# Nanobody design against a bacterial YozE SAM-like domain-containing protein

Target sequence: MTFYNFIMGFQNDNTPFGILAEHVSEDKAFPRLEERHQVIRAYVMSNYTDHQLIETTNRAISLYMAN

Starting nanobody (the binder, numbered sequentially along the chain): QVQLVESGGGLVQAGGSLRLSCAVSGRTSDDDVFGWFRQAPGKEREFVATILPKHGITLYADSVKGRFTISRDTAKNMVFLQMNSLKIEDTALYYCAVLDGSNSDYFDDPNEYEYWGQGTQVTVSS

Predicted structure:
């Protein structure tokens, strides 16, 4: 499962994961086919500036890696 | 609106196994997230495991990974905790709880869970 498809599962939730999913869905450059958590983390650290989105990404990656 | 009743606790020797059950009744939703927590005397309530049935996701505390398994039977409206290779430090009152996953994604935080059972005692002896 790609990270994109993982986080889209939380789309429309009233949660930080829902906010991240919406932001990622609007990001046309997001690596949607990527499964490597290191690549996702590097992309977000390089392209996102909102500290809450970055923190949420780290939490989402931890959950993604555990499953 | 949701009621949770745990069962299956008891006395077991170290290295043994127990299966806890949580009967869920009342109004439920596909967005419901179910957790197991435990509390030993004089300690704070501690995260054990959570299941997100909508996503097919599970999460475990590091102290129980590889030994405990959470599962859900939606048809029977039951949540289970299979506990293997039990240790003395697993001795606690075990609670099942439910969280609305559409309003929280802090699945290991007991303060985010809205409804709780009364708990079932697990005692592990040497």
């Amino acid at each position: 499962m790609t990270f994109y498809n993982f986080i889209m599962g939380f789309q429309n939730d009233n949660t930080p994961f829902g906010i991240l999913a919406e932001h990622v869905s609007e990001d046309k450059a997001f690596p949607r086919l990527e499964e490597r958590h290191q690549v996702i983390r590097a992309y977000v650290m390089s392209n996102y500036t909102d500290h809450q989105l970055i923190e949420t990404t780290n939490r989402a990656i931890s959950l993604y890696m555990a499953n | 609106q949701v009621q949770l009743v745990e069962s299956g606790g008891g006395l077991v020797q170290a290295g043994g196994s127990l299966r806890l059950s949580c009967a869920v009744s009342g109004r439920t939703s596909d967005d419901d997230v179910f957790g197991w927590f435990r509390q030993a005397p004089g300690k704070e309530r501690e995260f054990v495991a959570t299941i997100l049935p909508k996503h097919g996701i599970t999460l475990y505390a590091d102290s129980v990974k590889g030994r405990f398994t959470i599962s859900r039977d939606t048809a029977k409206n039951m949540v289970f905790l299979q506990m293997n290779s039990l240790k003395i430090e697993d001795t606690a009152l075990y609670y099942c709880a439910v969280l609305d996953g559409s309003n929280s994604d802090y699945f290991d935080d007991p303060n985010e869970y809205e409804y709780w059972g009364q708990g079932t005692q697990v005692t592990v002896s040497s």

All structures and outcomes here were computed, and none was checked by experiment.

## 1. D105I

Binder D105, in CDR3, lay against target T15, P16 and F17, hydrogen-bonding to T15 and the F17 backbone and forming a salt bridge with R59. Isoleucine was predicted to be neutral, so the starting design remained the template. I105 packed against target P16, F17, E55 and R59, and binder K54 gained a salt bridge with target D13. These gains may have offset the lost polar bonds.

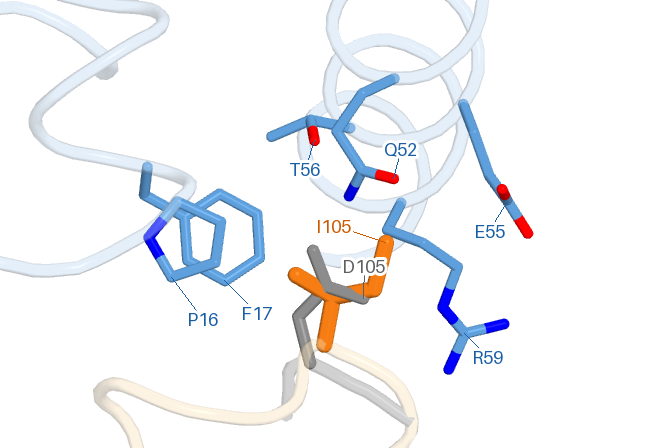
D105I near target P16, F17 and R59, with the old binder overlaid on the new pose (old side chain gray, new orange, target residues blue). Each close-up shows one of several predicted models, with close polar atoms joined by dashes; the text counts only contacts that most of the models share.

## 2. Y106S

Binder Y106, in CDR3, rested against target R59. With serine, the modelled interface deteriorated. S106 made no lasting contact, and binder D105 lost its hydrogen bond to target T15. Serine was probably too short to cover the arginine as the ring had.

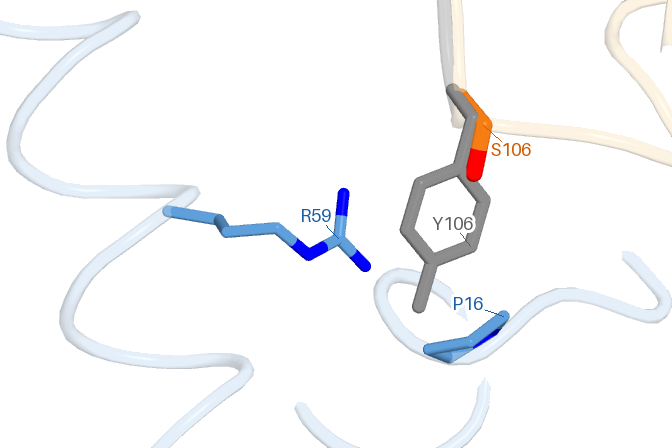
Y106S beside target P16 and R59.

## 3. D105Y

Tyrosine replaced the binder aspartate that bridged target T15, F17 and R59. The variant was far inferior by the score. No reliable pose emerged, leaving no contacts to interpret, though the ring may have been too bulky for the site.

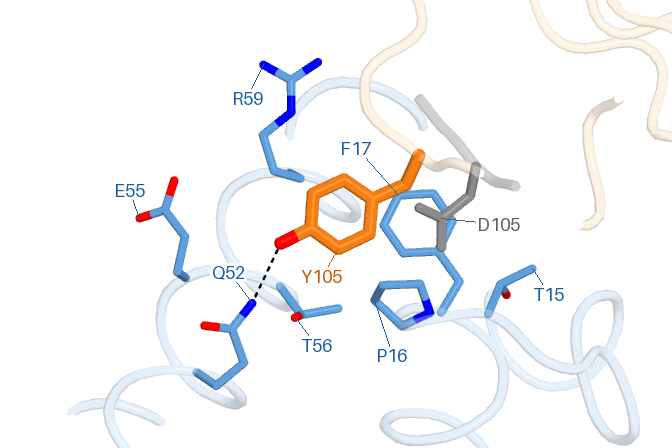
D105Y among target P16, F17, E55 and R59.

## 4. D31N+I57L

Binder D31, in CDR1, sat near the similarly charged target D13, while I57, in CDR2, packed against target F6, F10, L63 and N67. The pair was predicted to be beneficial and became the template. L57 kept the same partners, and N31 had no steady contact. Relief of charge repulsion was a plausible cause, but neither mutation was tested alone.

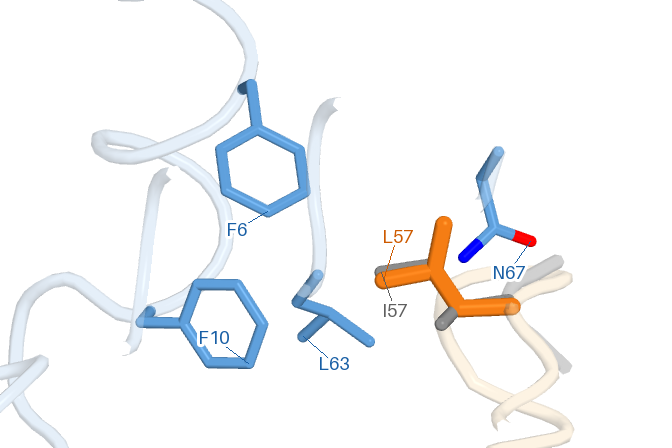
I57L with target F6, F10, L63 and N67.

## 5. L52V+L59I

In CDR2, binder L52 packed against target F10, and L59 grazed target L63 and A66. The modelled interaction became much weaker. I59 sat more firmly on its partners, but V52 no longer reached F10, and binder T58 lost its backbone hydrogen bond to target N67. Either mutation could have unsettled the loop.

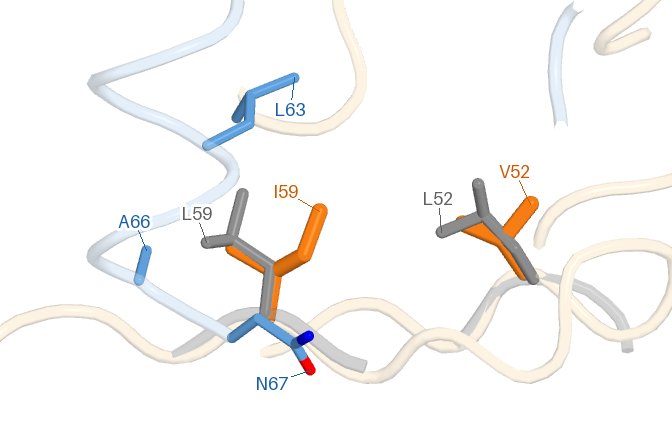
L52V+L59I with target L63, A66 and N67, the old binder overlaid on the new pose.

## 6. S104G

Binder S104, in CDR3, only brushed target T15. Glycine was predicted to diminish binding sharply. G104 skimmed target P16, while binder H55 and S102 lost hydrogen bonds to the backbone of target G9 and N14, respectively. Added flexibility may have disturbed the loop's fit.

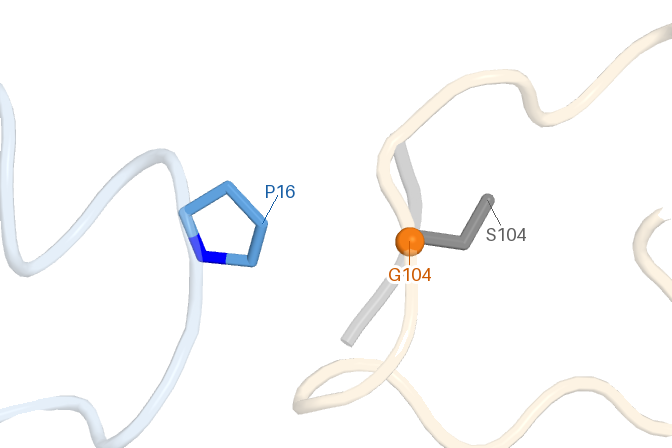
S104G near target P16, the old binder overlaid on the new pose.

## 7. Y106R

Arginine replaced the binder tyrosine lying on target R59. This was predicted to be deleterious. R106 formed a salt bridge with target E55 but also put its positive charge next to R59. That repulsion, along with the missing ring, may have outweighed the new ion pair.

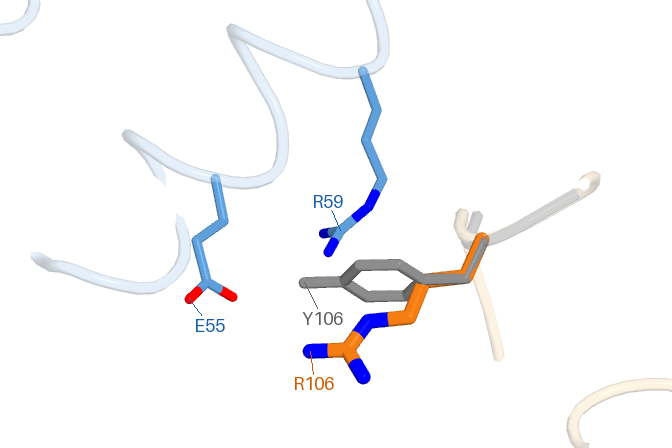
Y106R with target E55 and R59, the old binder overlaid on the new pose.

## 8. D105W

Binder D105, with its hydrogen bonds and its salt bridge to target R59, was changed to tryptophan. The modelled interface deteriorated badly. W105 touched target F10, T15, P16 and F17 but not R59, and binder L52 came away from F10. As with tyrosine, the large ring seemed a poor fit.

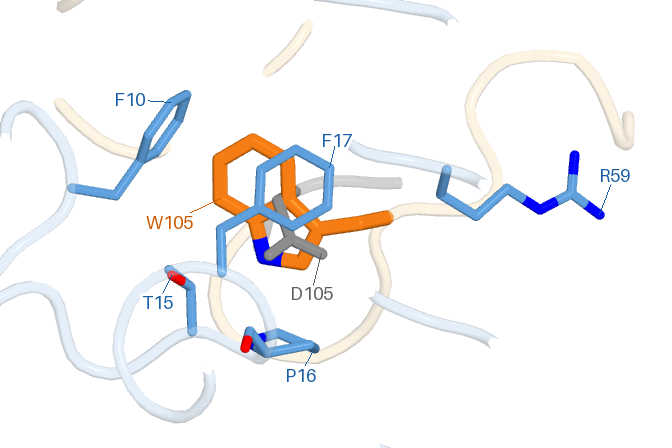
D105W among target F10, T15, P16, F17 and R59.

## 9. K54R+Y106N

Binder K54, in CDR2, had only marginal contact with target D13, and Y106 covered target R59. The variant scored below the template. R54 formed a salt bridge with D13 and N106 hydrogen-bonded to R59, but binder D105 lost its bond to target T15. The new polar contacts perhaps could not replace the ring's packing, although the mutations were not separated.

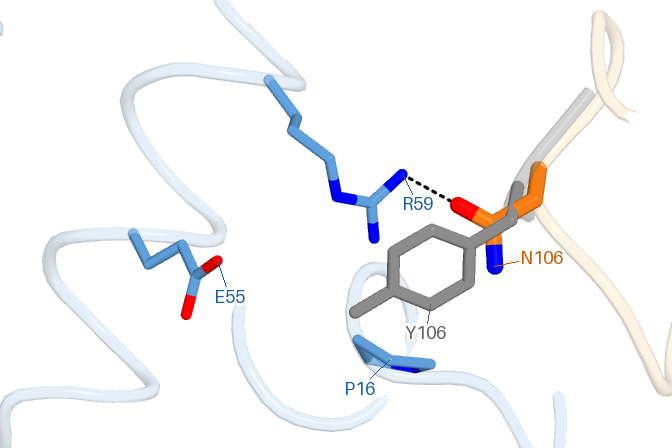
Y106N beside target P16, E55 and R59.

## 10. G101D+Y106F

Binder G101, in CDR3, lightly touched target D13 and T15, and Y106 leaned on target R59. Together the mutations were predicted to be strongly deleterious. F106 still packed on R59, whereas D101 brought a negative charge close to D13. Repulsion was the likelier culprit, but loss of the tyrosine hydroxyl could also have mattered.

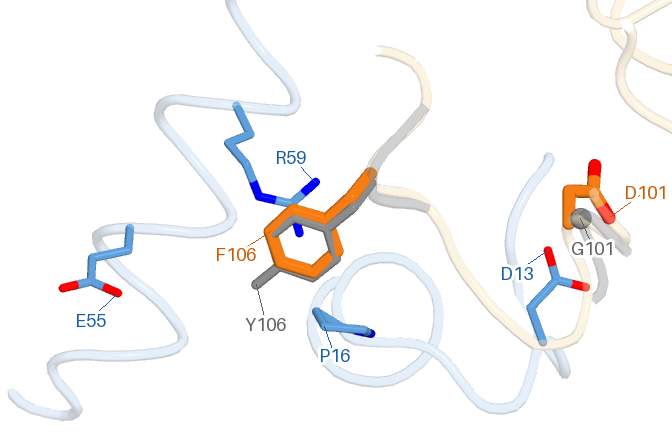
G101D+Y106F with target D13, P16, E55 and R59.

## 11. D105K

Lysine reversed the charge of binder D105, the salt-bridge partner of target R59. The modelled interaction weakened. K105 packed against target P16, E55, T56 and R59 and hydrogen-bonded to Q52 and T56, but left T15 and F17. The long chain apparently reached past the site that aspartate had filled.

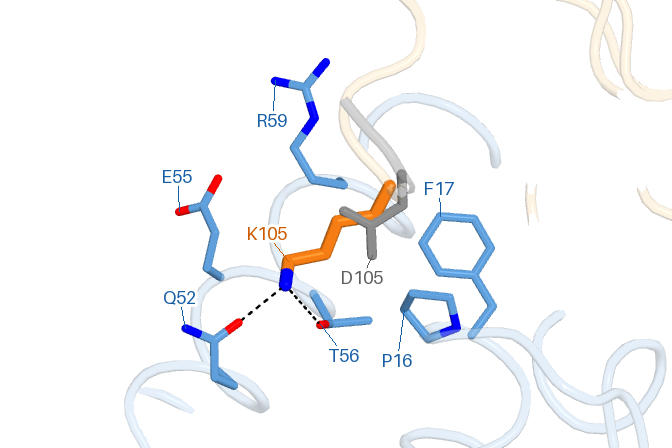
K105 from D105K near target Q52, T56 and R59, the old binder overlaid on the new pose.

## 12. D105E

Glutamate lengthened binder D105, which bonded to target T15, F17 and R59, by one carbon. It was predicted to diminish binding. E105 hydrogen-bonded to target Q52 and T56 instead and formed no salt bridge with R59. Keeping the charge was evidently not enough, suggesting that length mattered.

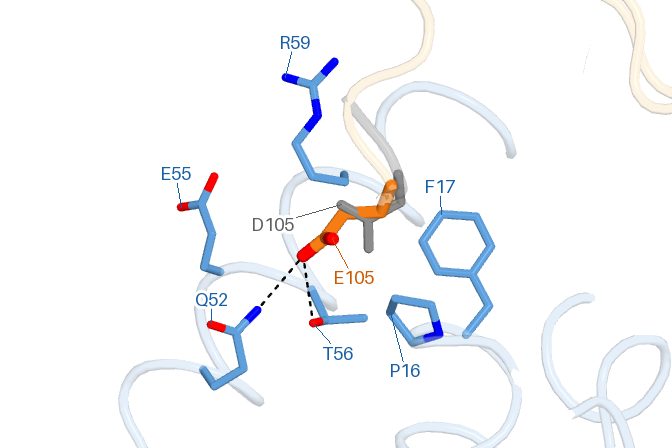
D105E near target F17, Q52, T56 and R59, the old binder overlaid on the new pose.

## 13. K54Y+T58I

In CDR2, binder K54 grazed target D13, and the T58 backbone hydrogen-bonded to target N67. The variant ranked far below the template by the score. I58 kept that bond, and Y54 packed on target F10 and hydrogen-bonded to D13. However, binder H55 lost its hold on target G9 and F10, possibly displaced by the neighboring ring.

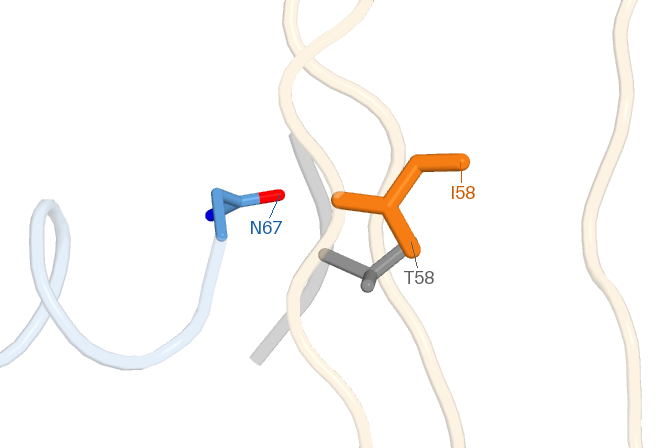
T58I beside target N67.

## 14. H55T

Binder H55, in CDR2, packed against target G9 and F10 and hydrogen-bonded to the G9 backbone. Threonine made the modelled interface much worse. T55 had no stable contact, and binder L57 slipped off target F10 and L63. Threonine probably lacked the reach to anchor this loop.

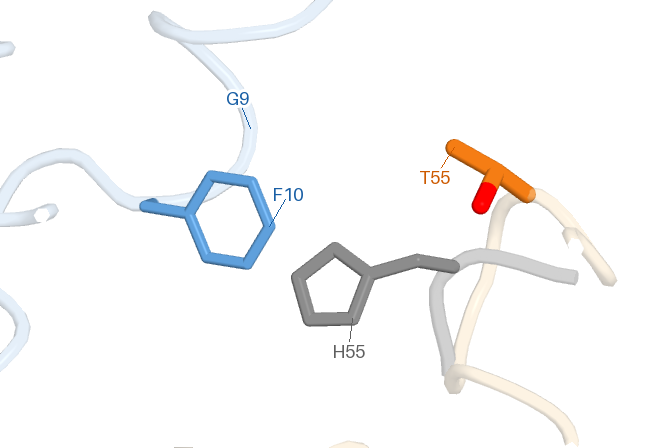
H55T with target G9 and F10.

## 15. H55Y

A larger ring, tyrosine, replaced the binder histidine on target G9 and F10. It was predicted to be highly deleterious. Y55 packed on both and hydrogen-bonded to target D13, but the G9 backbone bond disappeared and binder L52 left F10. The site appeared to favor histidine's particular size and bonding geometry.

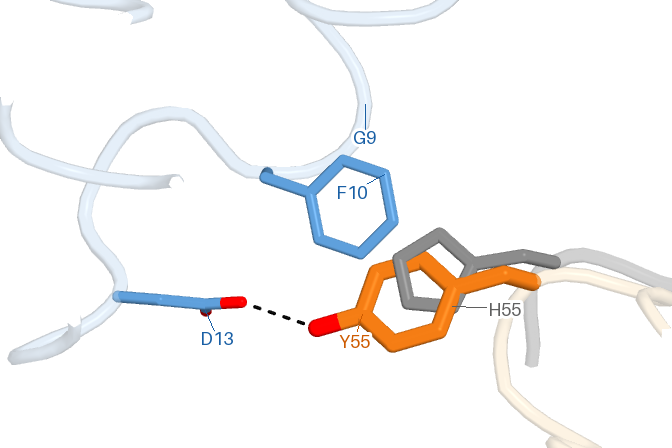
H55Y with target G9, F10 and D13.

## 16. G101N+N103D

In CDR3, binder G101 skimmed target D13 and T15, and N103 skimmed target N14 and T15. The modelled interaction got weaker. Both new side chains made only glancing contacts, and the intervening binder S102 lost its backbone hydrogen bond to target N14. A change in loop shape may have been responsible.

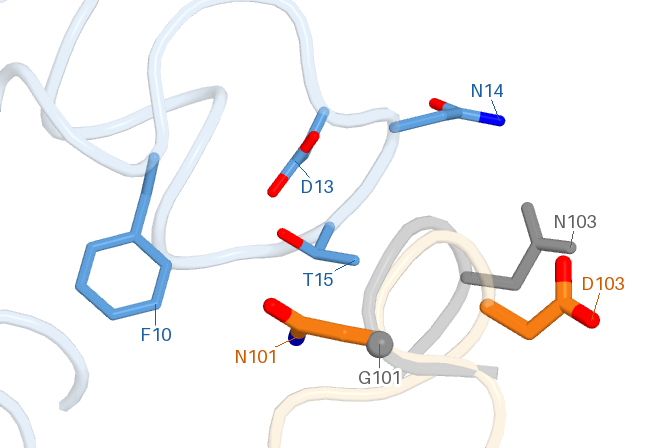
G101N+N103D near target F10, D13, N14 and T15.

## 17. L57Y+L59A

Binder L57 lay against target F6, F10, L63 and N67, while L59 brushed target L63 and A66. The variant was inferior by the score. Y57 kept those partners and added target M1, and A59 retained only a faint contact with L63. The contacts did not clearly explain the decline.

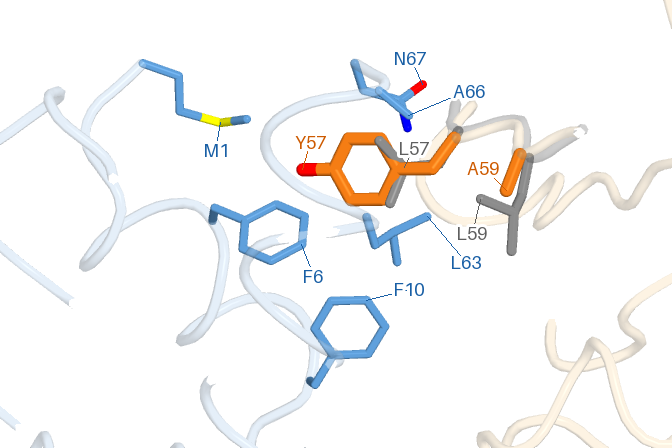
L57Y+L59A with target M1, F6, F10, L63, A66 and N67.

## 18. E112Y

Binder E112, in CDR3, had no persistent contact with the target. Tyrosine was predicted to boost binding, and this variant became the template. Y112 made no steady contact either, but binder L52 gained packing on target F17 and L63, and N31 on target T15, while some other contacts faded. The effect was presumably indirect, through loop shape or overall charge.

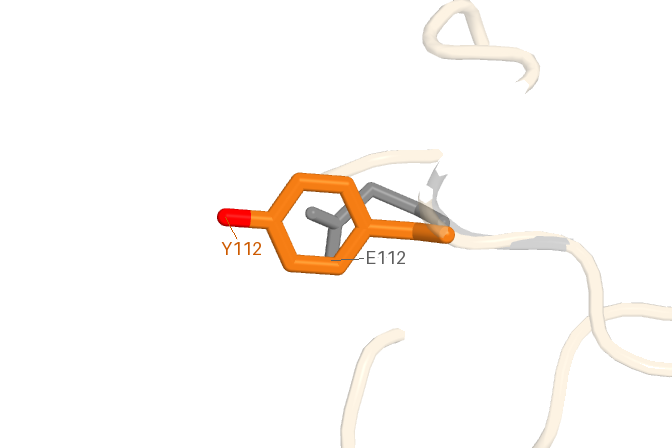
E112Y, with no target residue near enough to draw and the old binder overlaid on the new pose.

## 19. D105I

In the new template, binder D105 packed against target P16, F17 and R59, with a hydrogen bond to T56 and a salt bridge to R59. The modelled interface improved with isoleucine, and the mutation was kept. I105 packed against all four residues plus target E55, while binder D108 took over the salt bridge. That handover may explain why a mutation predicted to be neutral in variant 1 helped in this background.

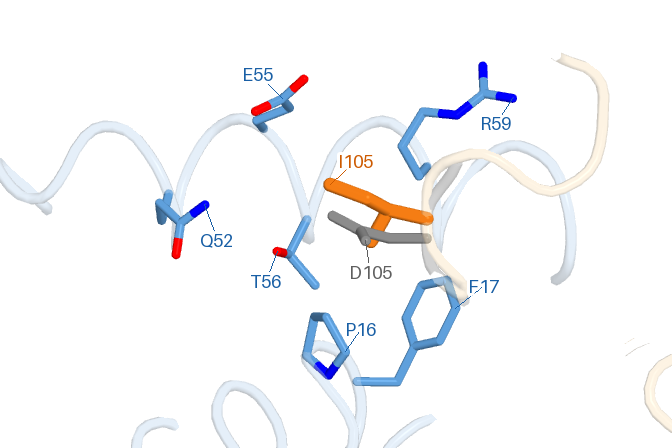
D105I among target P16, F17, E55, T56 and R59.

## What the predictions favor

The best design carried D31N+I57L+D105I+E112Y. It had a confidently predicted interface and was far superior to the start by the score.

Final sequence: QVQLVESGGGLVQAGGSLRLSCAVSGRTSDNDVFGWFRQAPGKEREFVATILPKHGLTLYADSVKGRFTISRDTAKNMVFLQMNSLKIEDTALYYCAVLDGSNSIYFDDPNYYEYWGQGTQVTVSS

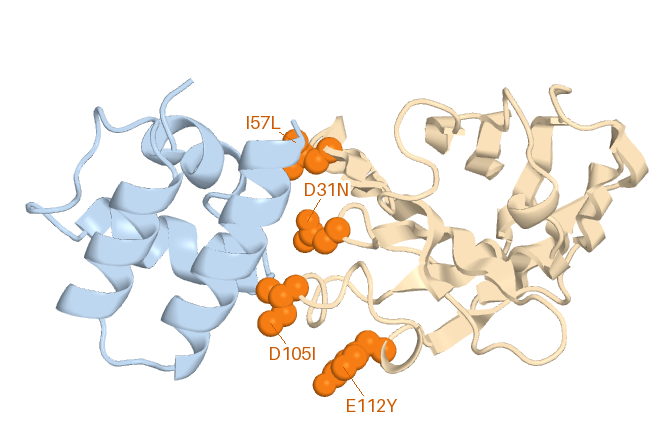
The final complex, with the target pale blue, the binder pale orange and the mutated side chains as orange spheres.

The predictions favored hydrophobic cover for target F6, F10, F17 and L63, supplied by binder L52, L57, L59 and F107. Histidine suited binder position 55, where it bonded to target D13 and the G9 backbone, while the binder T58 backbone held target N67. Position 105 preferred a compact side chain against target P16, F17 and R59, with isoleucine best once binder D108 paired with R59. Binder K54 complemented target D13. Serine at binder 104 and tyrosines at 106 and 112 were also favored, despite little direct contact in the final model.

The predictions argued against large rings or long charged chains at binder 105, glycine at 104, and threonine or tyrosine at 55. Less conclusively, they disfavored shortening binder L52, placing acids near target D13 and placing positive charge beside target R59.